# Mutations at the interface of a nanobody with a Tsi6 domain-containing protein

The starting design was a 124-residue nanobody (VHH) modelled against a mostly helical surface of a Tsi6 domain-containing protein from Agarivorans. All structures and binding effects described here were predicted by computation rather than measured.

Target sequence: MNYSKLSASSGLALVEFSKKNISSIEEAIYDSILAQLTFISDEAKQGRNPRTSLPKGKTFTYGVLASRNFASPEELKLKGLLDEVTSHLYPEDYQ

Starting nanobody: EVQLVESGGGLVQPGGSLRLSCAASGRTSSTHFMGWYRQAPGKGRELVAGIDSGGDPIGYADSVKGRFTISRDNAKNTLYLQMNSLRPEDTAVYYCAFITVDLSGDEVKFYIYWGQGTLVTVSS

Predicted starting complex, target first:
């Protein structure tokens, strides 16, 4: 896992999501994604794999939240930031 | 539960300085992130600055970079925002936020807690 790339991508996504500037996205969805990105960024900065900090069989939900709720061009741009995070969080799926 | 109390807001002239504090109480064993957000009249709440559990700043909004400094005192469980070279556009209600993770149950639960806000007015 490239922790530097994971930290950078999650940090960028965190800043963009924290702006909360797309009114069609519910605040609860913003807050859930913000909390997850913050956890991922913090673990990556400490050189820890965020996936192993979760209980066995549990996974992050930000991808499902975006898949279910993001459809407009501006929303899909935010989803693209999350997809970049996923590419570094699950690097084996992108080999 | 985590409870957050902001302080340090007030009226200040352009070019002035303020230091905001956010005291957290309650369960904090799973806190991973603290940050300052602000909300100007008629606008949404936006990130000003964030800091990770190790005390490293995660990021600053472009509009405050070089002027504001986020810090935390883990022993006191307190978040600070030093605001220098204040401008009228910095006028807003400032909120602190704590992000916690609860790993104790069968589900991973991610929470964000908000303080009540403290008003900062920059006016001549």
């Amino acid at each position: 896992m490239n922790y530097s790339k994971l930290s950078a991508s999650s940090g960028l996504a965190l800043v963009e999501f924290s702006k909360k500037n797309i009114s069609s996205i519910e605040e609860a969805i913003y807050d859930s994604i913000l909390a997850q990105l913050t956890f991922i960024s913090d673990e990556a900065k400490q050189g820890r794999n965020p996936r192993t900090s979760l209980p066995k069989g549990k996974t992050f939900t930000y991808g499902v939240l975006a898949s279910r709720n993001f459809a407009s061009p501006e929303e899909l741009k935010l989803k693209g930031l999350l997809d970049e995070v996923t590419s570094h969080l699950y690097p084996e799926d992108y080999q | 539960e985590v409870q957050l109390v902001e302080s340090g807001g007030g009226l200040v002239q352009p070019g002035g300085s303020l230091r905001l504090s956010c005291a957290a109480s309650g369960r904090t064993s799973s806190t991973h992130f603290m940050g300052w957000y602000r909300q100007a009249p008629g606008k949404g709440r936006e990130l000003v600055a964030g800091i990770d559990s190790g005390g490293d700043p995660i990021g600053y909004a472009d509009s405050v970079k070089g002027r504001f400094t986020i810090s935390r005192d883990n022993a006191k469980n307190t978040l600070y925002l030093q605001m220098n070279s204040l401008r009228p556009e910095d006028t807003a209600v400032y909120y602190c936020a704590f992000i916690t993770v609860d790993l104790s149950g069968d589900e991973v639960k991610f929470y964000i807690y908000w303080g009540q806000g403290t008003l900062v007015t920059v006016s001549s």

In CDR3, Phe110 lay against target Ala35, Gln36, Phe39 and Phe60, with Ile99 and Ile112 along the same helical face. Binder Leu103, Asp106 and Val108 reached the target loop spanning Leu54 to Lys58. CDR1 met target Thr38 and Phe39, CDR2 approached target Leu14, Asp42 and Lys45, and the framework rested on target Ser18. Each step mutated the best design so far, called the template, and was compared with it.

## Step 1: V108T

Val108 of CDR3, which touched target Leu54, Pro55 and Lys58, became threonine. Predicted affinity fell, and the mutation was dropped. The variant could not be placed reliably. Threonine has nearly the shape of valine, so the likely cost was a polar hydroxyl in a largely nonpolar contact.

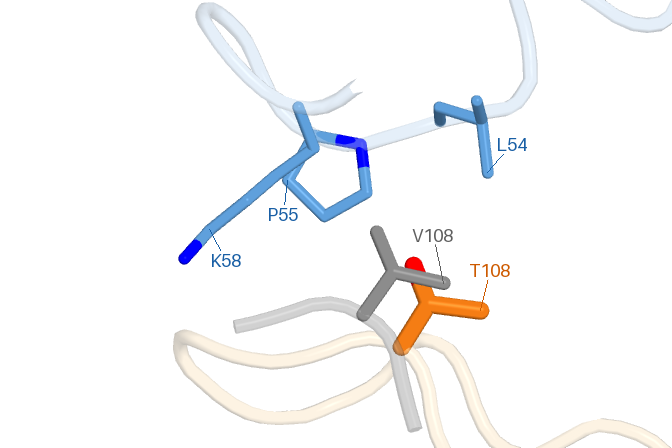
V108T beside target Leu54, Pro55 and Lys58, with the old side chain in gray, the new one in orange and target residues in blue. Each close-up shows one of several predicted models, with close polar atoms joined by dashes; the text follows the consensus of the predictions, so the two can differ.

## Step 2: I58V and F110Y

CDR2 Ile58, against target Leu14, was shortened to valine, while CDR3 Phe110, against target Ala35, Gln36, Phe39 and Phe60, became tyrosine. Computed binding went down, leaving the template unchanged. No dependable pose emerged. Either reduced packing or a poorly accommodated hydroxyl could have been responsible.

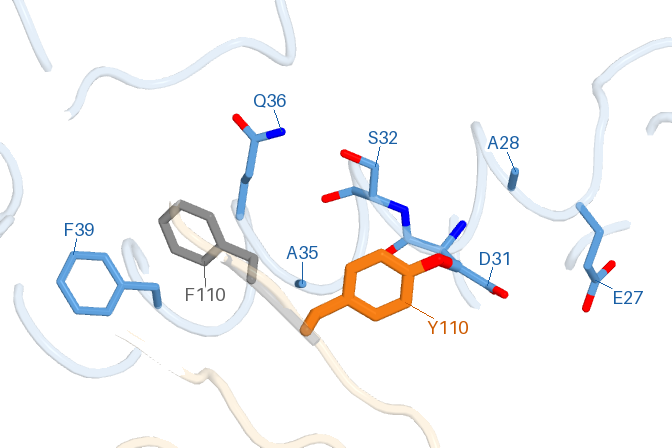
F110Y with nearby target residues, including Asp31, Ser32, Ala35, Gln36 and Phe39.

## Step 3: D52N and I112V

CDR2 Asp52, which formed a salt bridge with target Lys45 but lay near the like-charged target Asp42, became asparagine. CDR3 Ile112, against target Asp31, became valine. Predicted affinity rose sharply, and both mutations entered the template.

Asn52 hydrogen-bonded to target Asp42, and Val112 touched target Ala35 as well as Asp31. Binder Ile58 also came against target Asp42, and framework Trp114 gained a hydrogen bond to target Asp31. Relief of charge repulsion plausibly outweighed the lost salt bridge, and valine may have fitted more closely, but the two contributions were not separated.

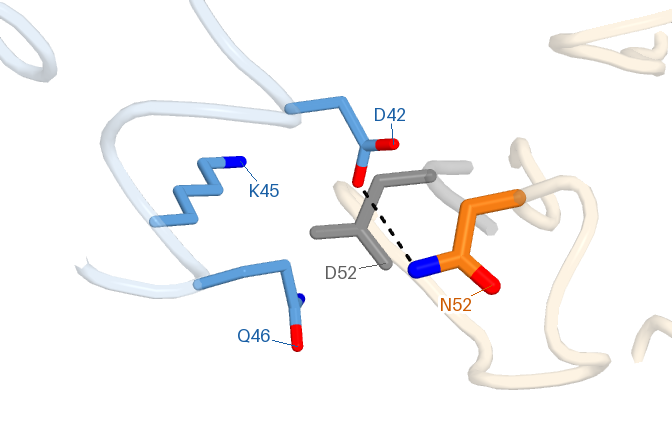
D52N alongside target Asp42, Lys45 and Gln46.

## Step 4: N52L and I58R

Binder Asn52 and Ile58, both in contact with target Asp42, became leucine and arginine. The modelled interaction got much weaker, and neither was kept. The pose was uncertain, but leucine cannot supply asparagine's side-chain hydrogen bond, and arginine may have been too long or too near target Lys45.

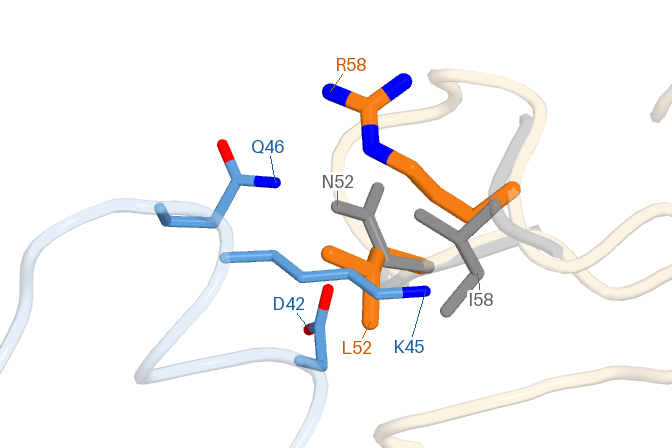
N52L and I58R laid onto the template's pose, near target Asp42, Lys45 and Gln46.

## Step 5: I99Y and V112I

In CDR3, Ile99, against target Ala35 and Thr38, became tyrosine, and Val112, against target Asp31 and Ala35, reverted to isoleucine. Computed binding went down steeply, so the template stood. There was no trustworthy pose to inspect. Both mutations added bulk near target Ala35, and one also brought a polar group that may have been hard to accommodate.

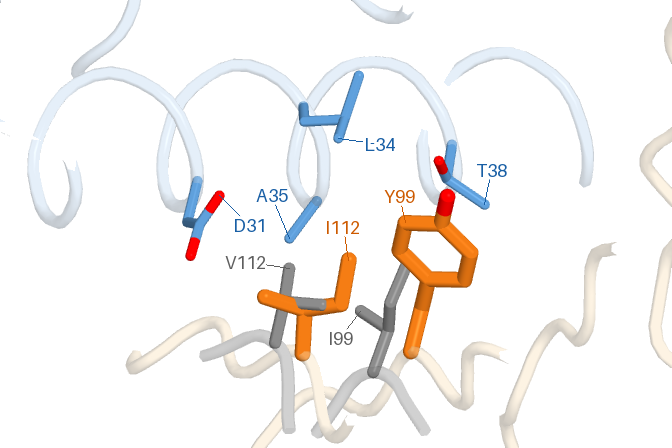
I99Y and V112I with target Asp31, Leu34, Ala35 and Thr38.

## Step 6: I99Y

Tyrosine alone replaced binder Ile99, which lay on target Ala35 and Thr38. This was predicted to be very harmful and was discarded. Again no pose was well defined. Tyrosine was thus sufficient for a large loss in this template, although the result did not distinguish its ring from its hydroxyl.

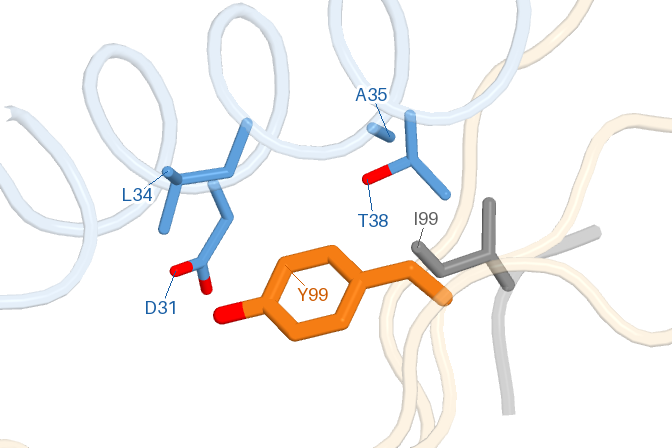
I99Y facing target Asp31, Leu34, Ala35 and Thr38.

## Step 7: V108L and V112Y

Two CDR3 valines were enlarged: Val108, on target Leu54, Pro55 and Lys58, to leucine, and Val112, on target Asp31 and Ala35, to tyrosine. Predicted affinity fell greatly, and both valines stayed. Crowding at either site was a plausible cause, though the binding geometry was too uncertain to confirm it.

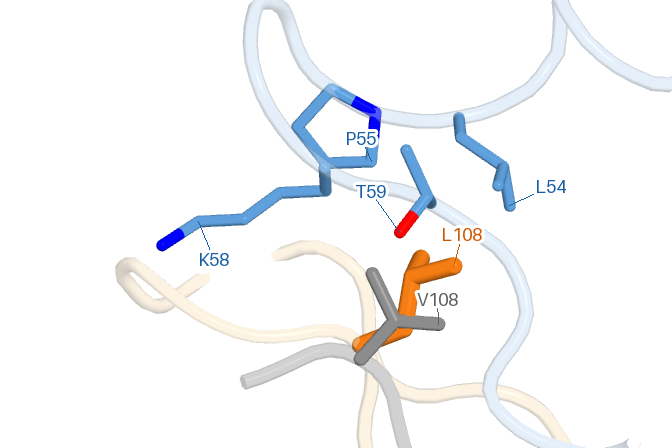
V108L superimposed on the template's pose beside target Leu54, Pro55, Lys58 and Thr59.

## Step 8: F110D

Aspartate replaced binder Phe110, whose ring met target Ala35, Gln36, Phe39 and Phe60. A far weaker modelled interaction resulted, and the template was retained. The variant had no reliable pose. A short, charged side chain probably forfeited the aromatic packing and was costly to remove from water.

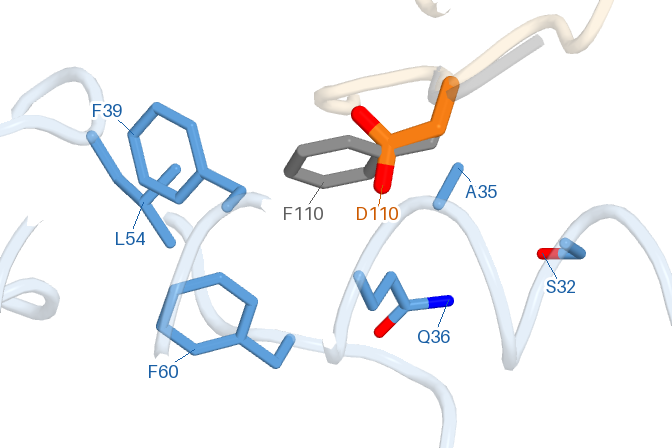
F110D laid onto the template's pose among target residues including Ala35, Gln36, Phe39 and Phe60.

## Step 9: H32Y

CDR1 His32, which had touched target Phe39 at the start but made no consistent contact in the current template, became tyrosine. Computed binding went up, and the mutation was carried forward.

Tyr32 lay against target Phe39 and hydrogen-bonded to the backbone of target Ala35. Its longer reach probably allowed both interactions at once, outweighing the contacts lost between binder Ile58 and target Asp42 and between binder Val108 and target Pro55.

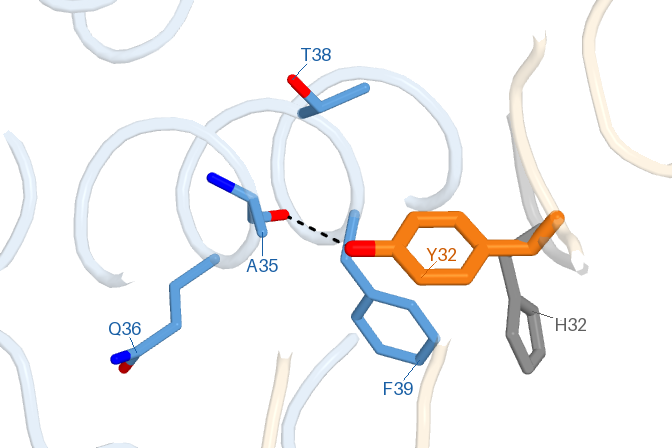
H32Y next to target Ala35, Gln36, Thr38 and Phe39.

## Step 10: I99P

Binder Ile99, on target Ala35 and Thr38, became proline. The mutation was predicted to be harmless but offered no clear gain, and it was not adopted.

Pro99 kept both contacts and added target Leu34. The nanobody shifted, with Tyr32 leaving target Ala35 and Phe39 for Leu14, Ser41 and Asp42, and framework Arg45 losing a backbone hydrogen bond to target Lys19. Gains and losses apparently cancelled.

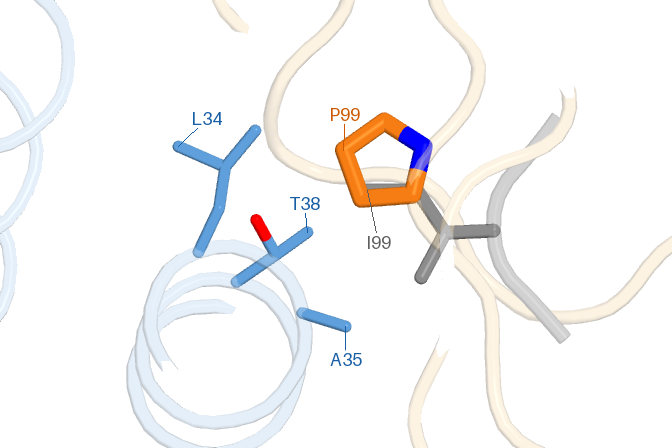
I99P with target Leu34, Ala35 and Thr38.

## Step 11: I99K and Y111P

In CDR3, lysine replaced Ile99, against target Ala35 and Thr38, and proline replaced Tyr111, which only grazed target Ala35. Predicted affinity fell steeply, and the pair was set aside. No clear pose was obtained. Lysine may have buried a charge, or proline may have disrupted the backbone beside binder Phe110.

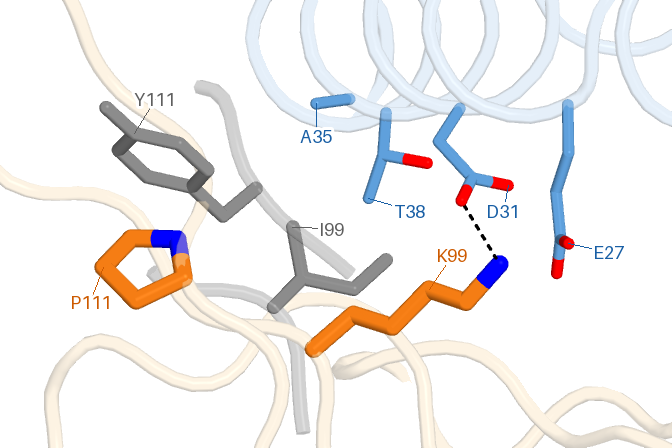
I99K and Y111P near target Glu27, Asp31, Ala35 and Thr38.

## Step 12: D56L and I99F

CDR2 Asp56, which had no lasting target contact, became leucine, and CDR3 Ile99, on target Ala35 and Thr38, became phenylalanine. The modelled interaction got stronger, and this variant became the template.

Phe99 covered target Leu34 as well as Ala35 and Thr38. Framework Arg45 gained a hydrogen bond to the backbone of target Ser18 and a contact with target Lys20, which binder Trp114 ceased to touch. Leu56 found no steady partner, so broader nonpolar packing by Phe99 was a plausible explanation, but neither mutation was tested alone.

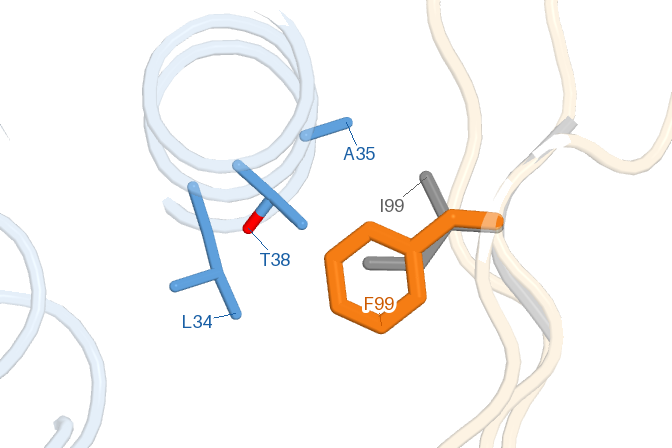
I99F against target Leu34, Ala35 and Thr38.

## Step 13: Y32R and L56D

Binder Tyr32, hydrogen-bonded to target Ala35 and resting on Thr38 and Phe39, became arginine. Binder Leu56, without a steady contact, reverted to aspartate. Together they were predicted to be very harmful and were rejected.

Arg32 still touched target Phe39 and formed a salt bridge with target Glu43, but it lost the backbone hydrogen bond and approached the like-charged target Arg48. Binder Arg45 and Val112 also lost their links to target Ser18 and Ala35, respectively. The new salt bridge apparently could not compensate.

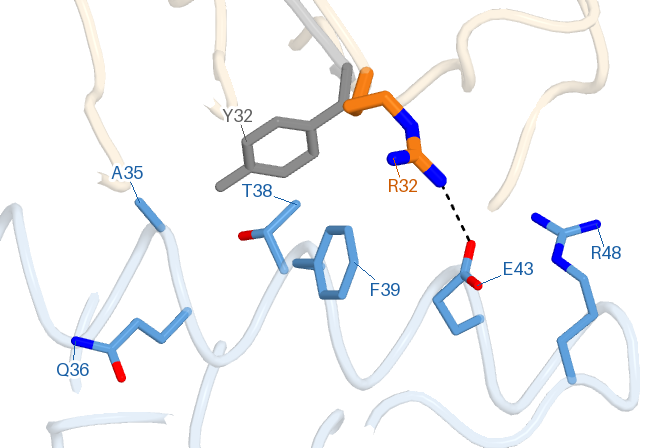
Y32R among target residues including Ala35, Phe39, Glu43 and Arg48.

## Step 14: Y32R and F99K

Arginine replaced binder Tyr32, on target Ala35, Thr38 and Phe39, and lysine replaced binder Phe99, on target Leu34, Ala35 and Thr38. Computed binding went far down, and the template kept both rings. The variant could not be positioned with confidence. Two flexible, charged side chains were probably a poor match for this uncharged patch.

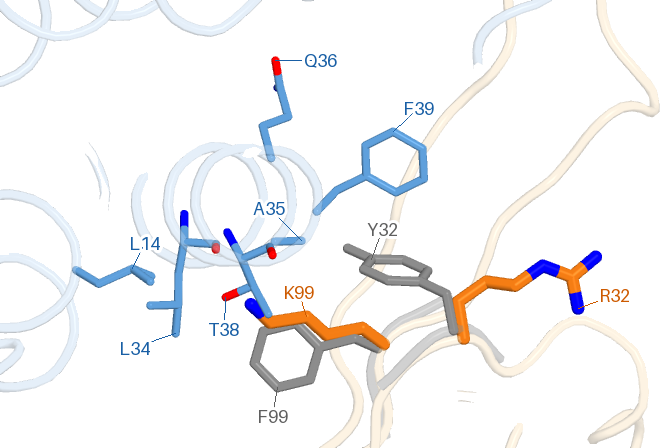
Y32R and F99K overlaid on the template's pose, with target residues including Leu34, Ala35, Thr38 and Phe39.

## Step 15: F99Y

Binder Phe99, against target Leu34, Ala35 and Thr38, became tyrosine. Predicted affinity fell, so phenylalanine remained.

Tyr99 touched the same residues, but binder Arg45 lost its contacts with target Ser18 and Lys20, and binder Val112 left target Ala35. The added hydroxyl was the only chemical difference, suggesting that it fitted poorly and disturbed the wider interface. It may also have contributed to the loss in step 6.

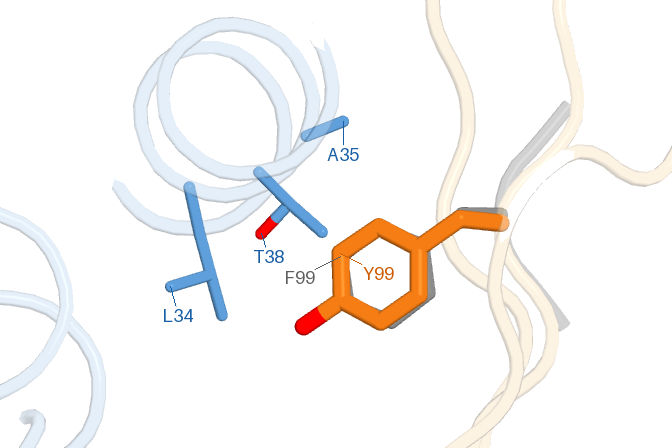
F99Y beside target Leu34, Ala35 and Thr38.

## Step 16: N52D and F110Y

Binder Asn52, by now only brushing target Asp42 and Gln46, reverted to aspartate. Binder Phe110, on target Ala35, Gln36, Phe39 and Phe60, became tyrosine. The modelled interaction got much weaker, and both mutations were dropped.

Asp52 again put a negative charge near target Asp42. Tyr110 preserved the ring's contacts, while binder Arg45 lost those with target Ser18 and Lys20. Repulsion was a likely contributor, but F110Y had also accompanied a loss in step 2 and could not be excluded.

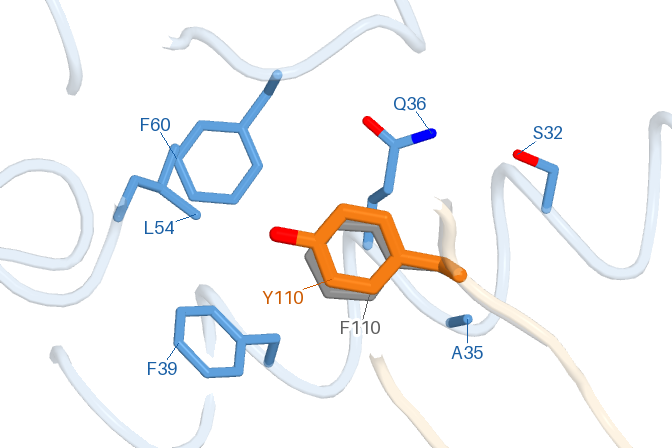
F110Y surrounded by target Ser32, Ala35, Gln36, Phe39, Leu54 and Phe60.

## Step 17: L103G and V112P

In CDR3, Leu103, against target Pro55, became glycine, and Val112, against target Asp31 and Ala35, became proline. Computed binding went down, and the template was unchanged.

Gly103 only skimmed target Pro55 and Lys58, and Pro112 retained target Asp31 but lost Ala35. Reduced packing or altered loop flexibility probably outweighed a new salt bridge between binder Arg45 and target Asp31.

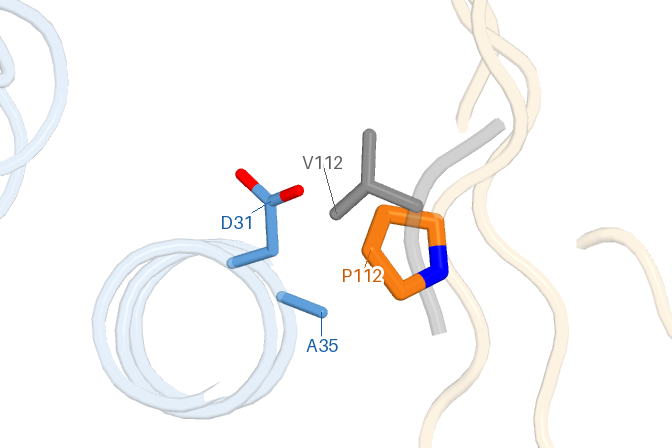
V112P near target Asp31 and Ala35.

## Step 18: F33Y and V112N

CDR1 Phe33, on target Thr38, became tyrosine, and CDR3 Val112, on target Asp31 and Ala35, became asparagine. A large fall in predicted affinity ruled the pair out. The pose was poorly defined. Both mutations put polar groups at packing positions, and either may have been costly to bury.

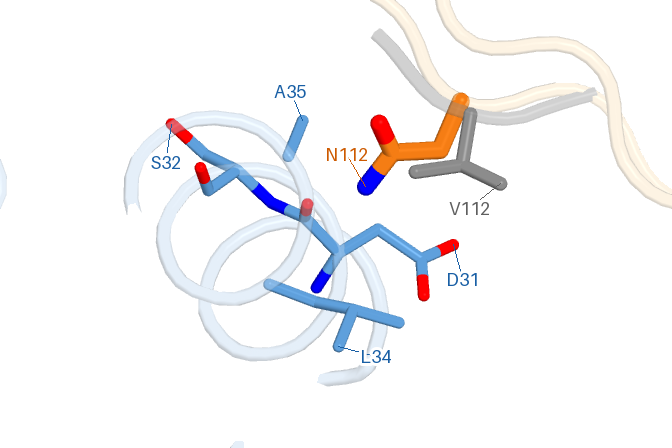
V112N laid onto the template's pose with target Asp31, Ser32, Leu34 and Ala35.

## Step 19: S104D

CDR3 Ser104, which had no persistent target contact, became aspartate. Computed binding stayed about level, and serine was retained. Asp104 likewise found no steady partner, so its charge probably remained in water.

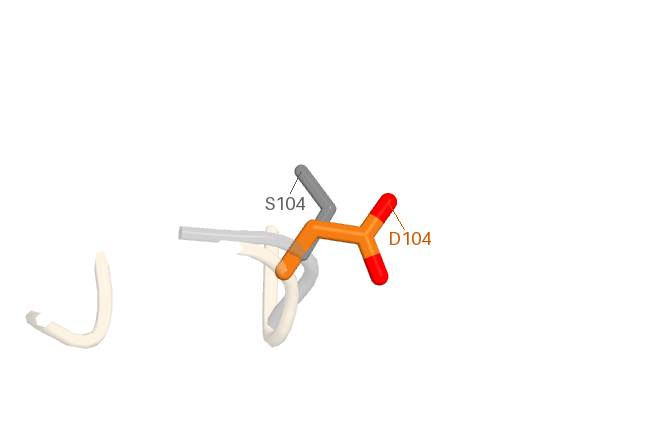
S104D, with no target residue close enough to be drawn.

## The final design: H32Y, D52N, D56L, I99F and I112V

The best design was the template from step 12, whose predicted affinity was far above that of the starting nanobody.

Final nanobody: EVQLVESGGGLVQPGGSLRLSCAASGRTSSTYFMGWYRQAPGKGRELVAGINSGGLPIGYADSVKGRFTISRDNAKNTLYLQMNSLRPEDTAVYYCAFFTVDLSGDEVKFYVYWGQGTLVTVSS

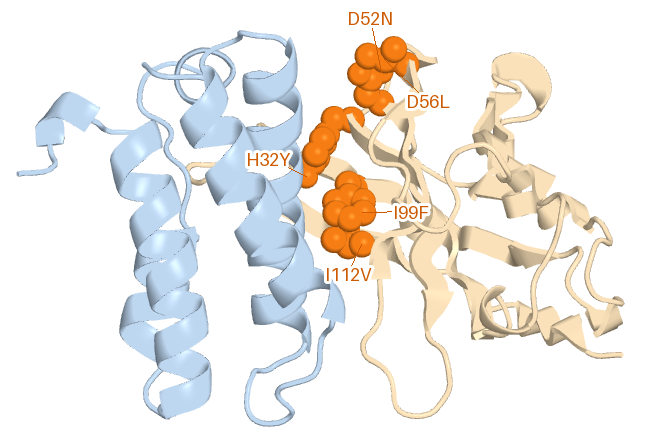
The whole final complex, with the target in pale blue, the binder in pale orange and the mutated side chains as orange spheres.

The predictions favored a binder that covered the target's helical face from Leu34 to Phe39 with aromatic rings. Phenylalanine occupied binder positions 33, 99 and 110, and tyrosine suited position 32, where it could hydrogen-bond to the target backbone. Compact nonpolar valines at binder positions 108 and 112 flanked this core, with Leu103 on target Pro55. Near target Asp42, the preferred designs carried a neutral hydrogen-bond donor, asparagine, at binder position 52. Framework Arg45 added hydrogen bonds to the backbone of target Ser18 and Lys19, and Trp114 added one to target Asp31.

The predictions disfavored an added hydroxyl at binder position 99 or 108 and aspartate at 110, each tested alone. Paired mutations argued, less directly, against positive charge at binder positions 32 and 99, negative charge at 52, tyrosine at 110, and bulky, polar or proline residues at 112.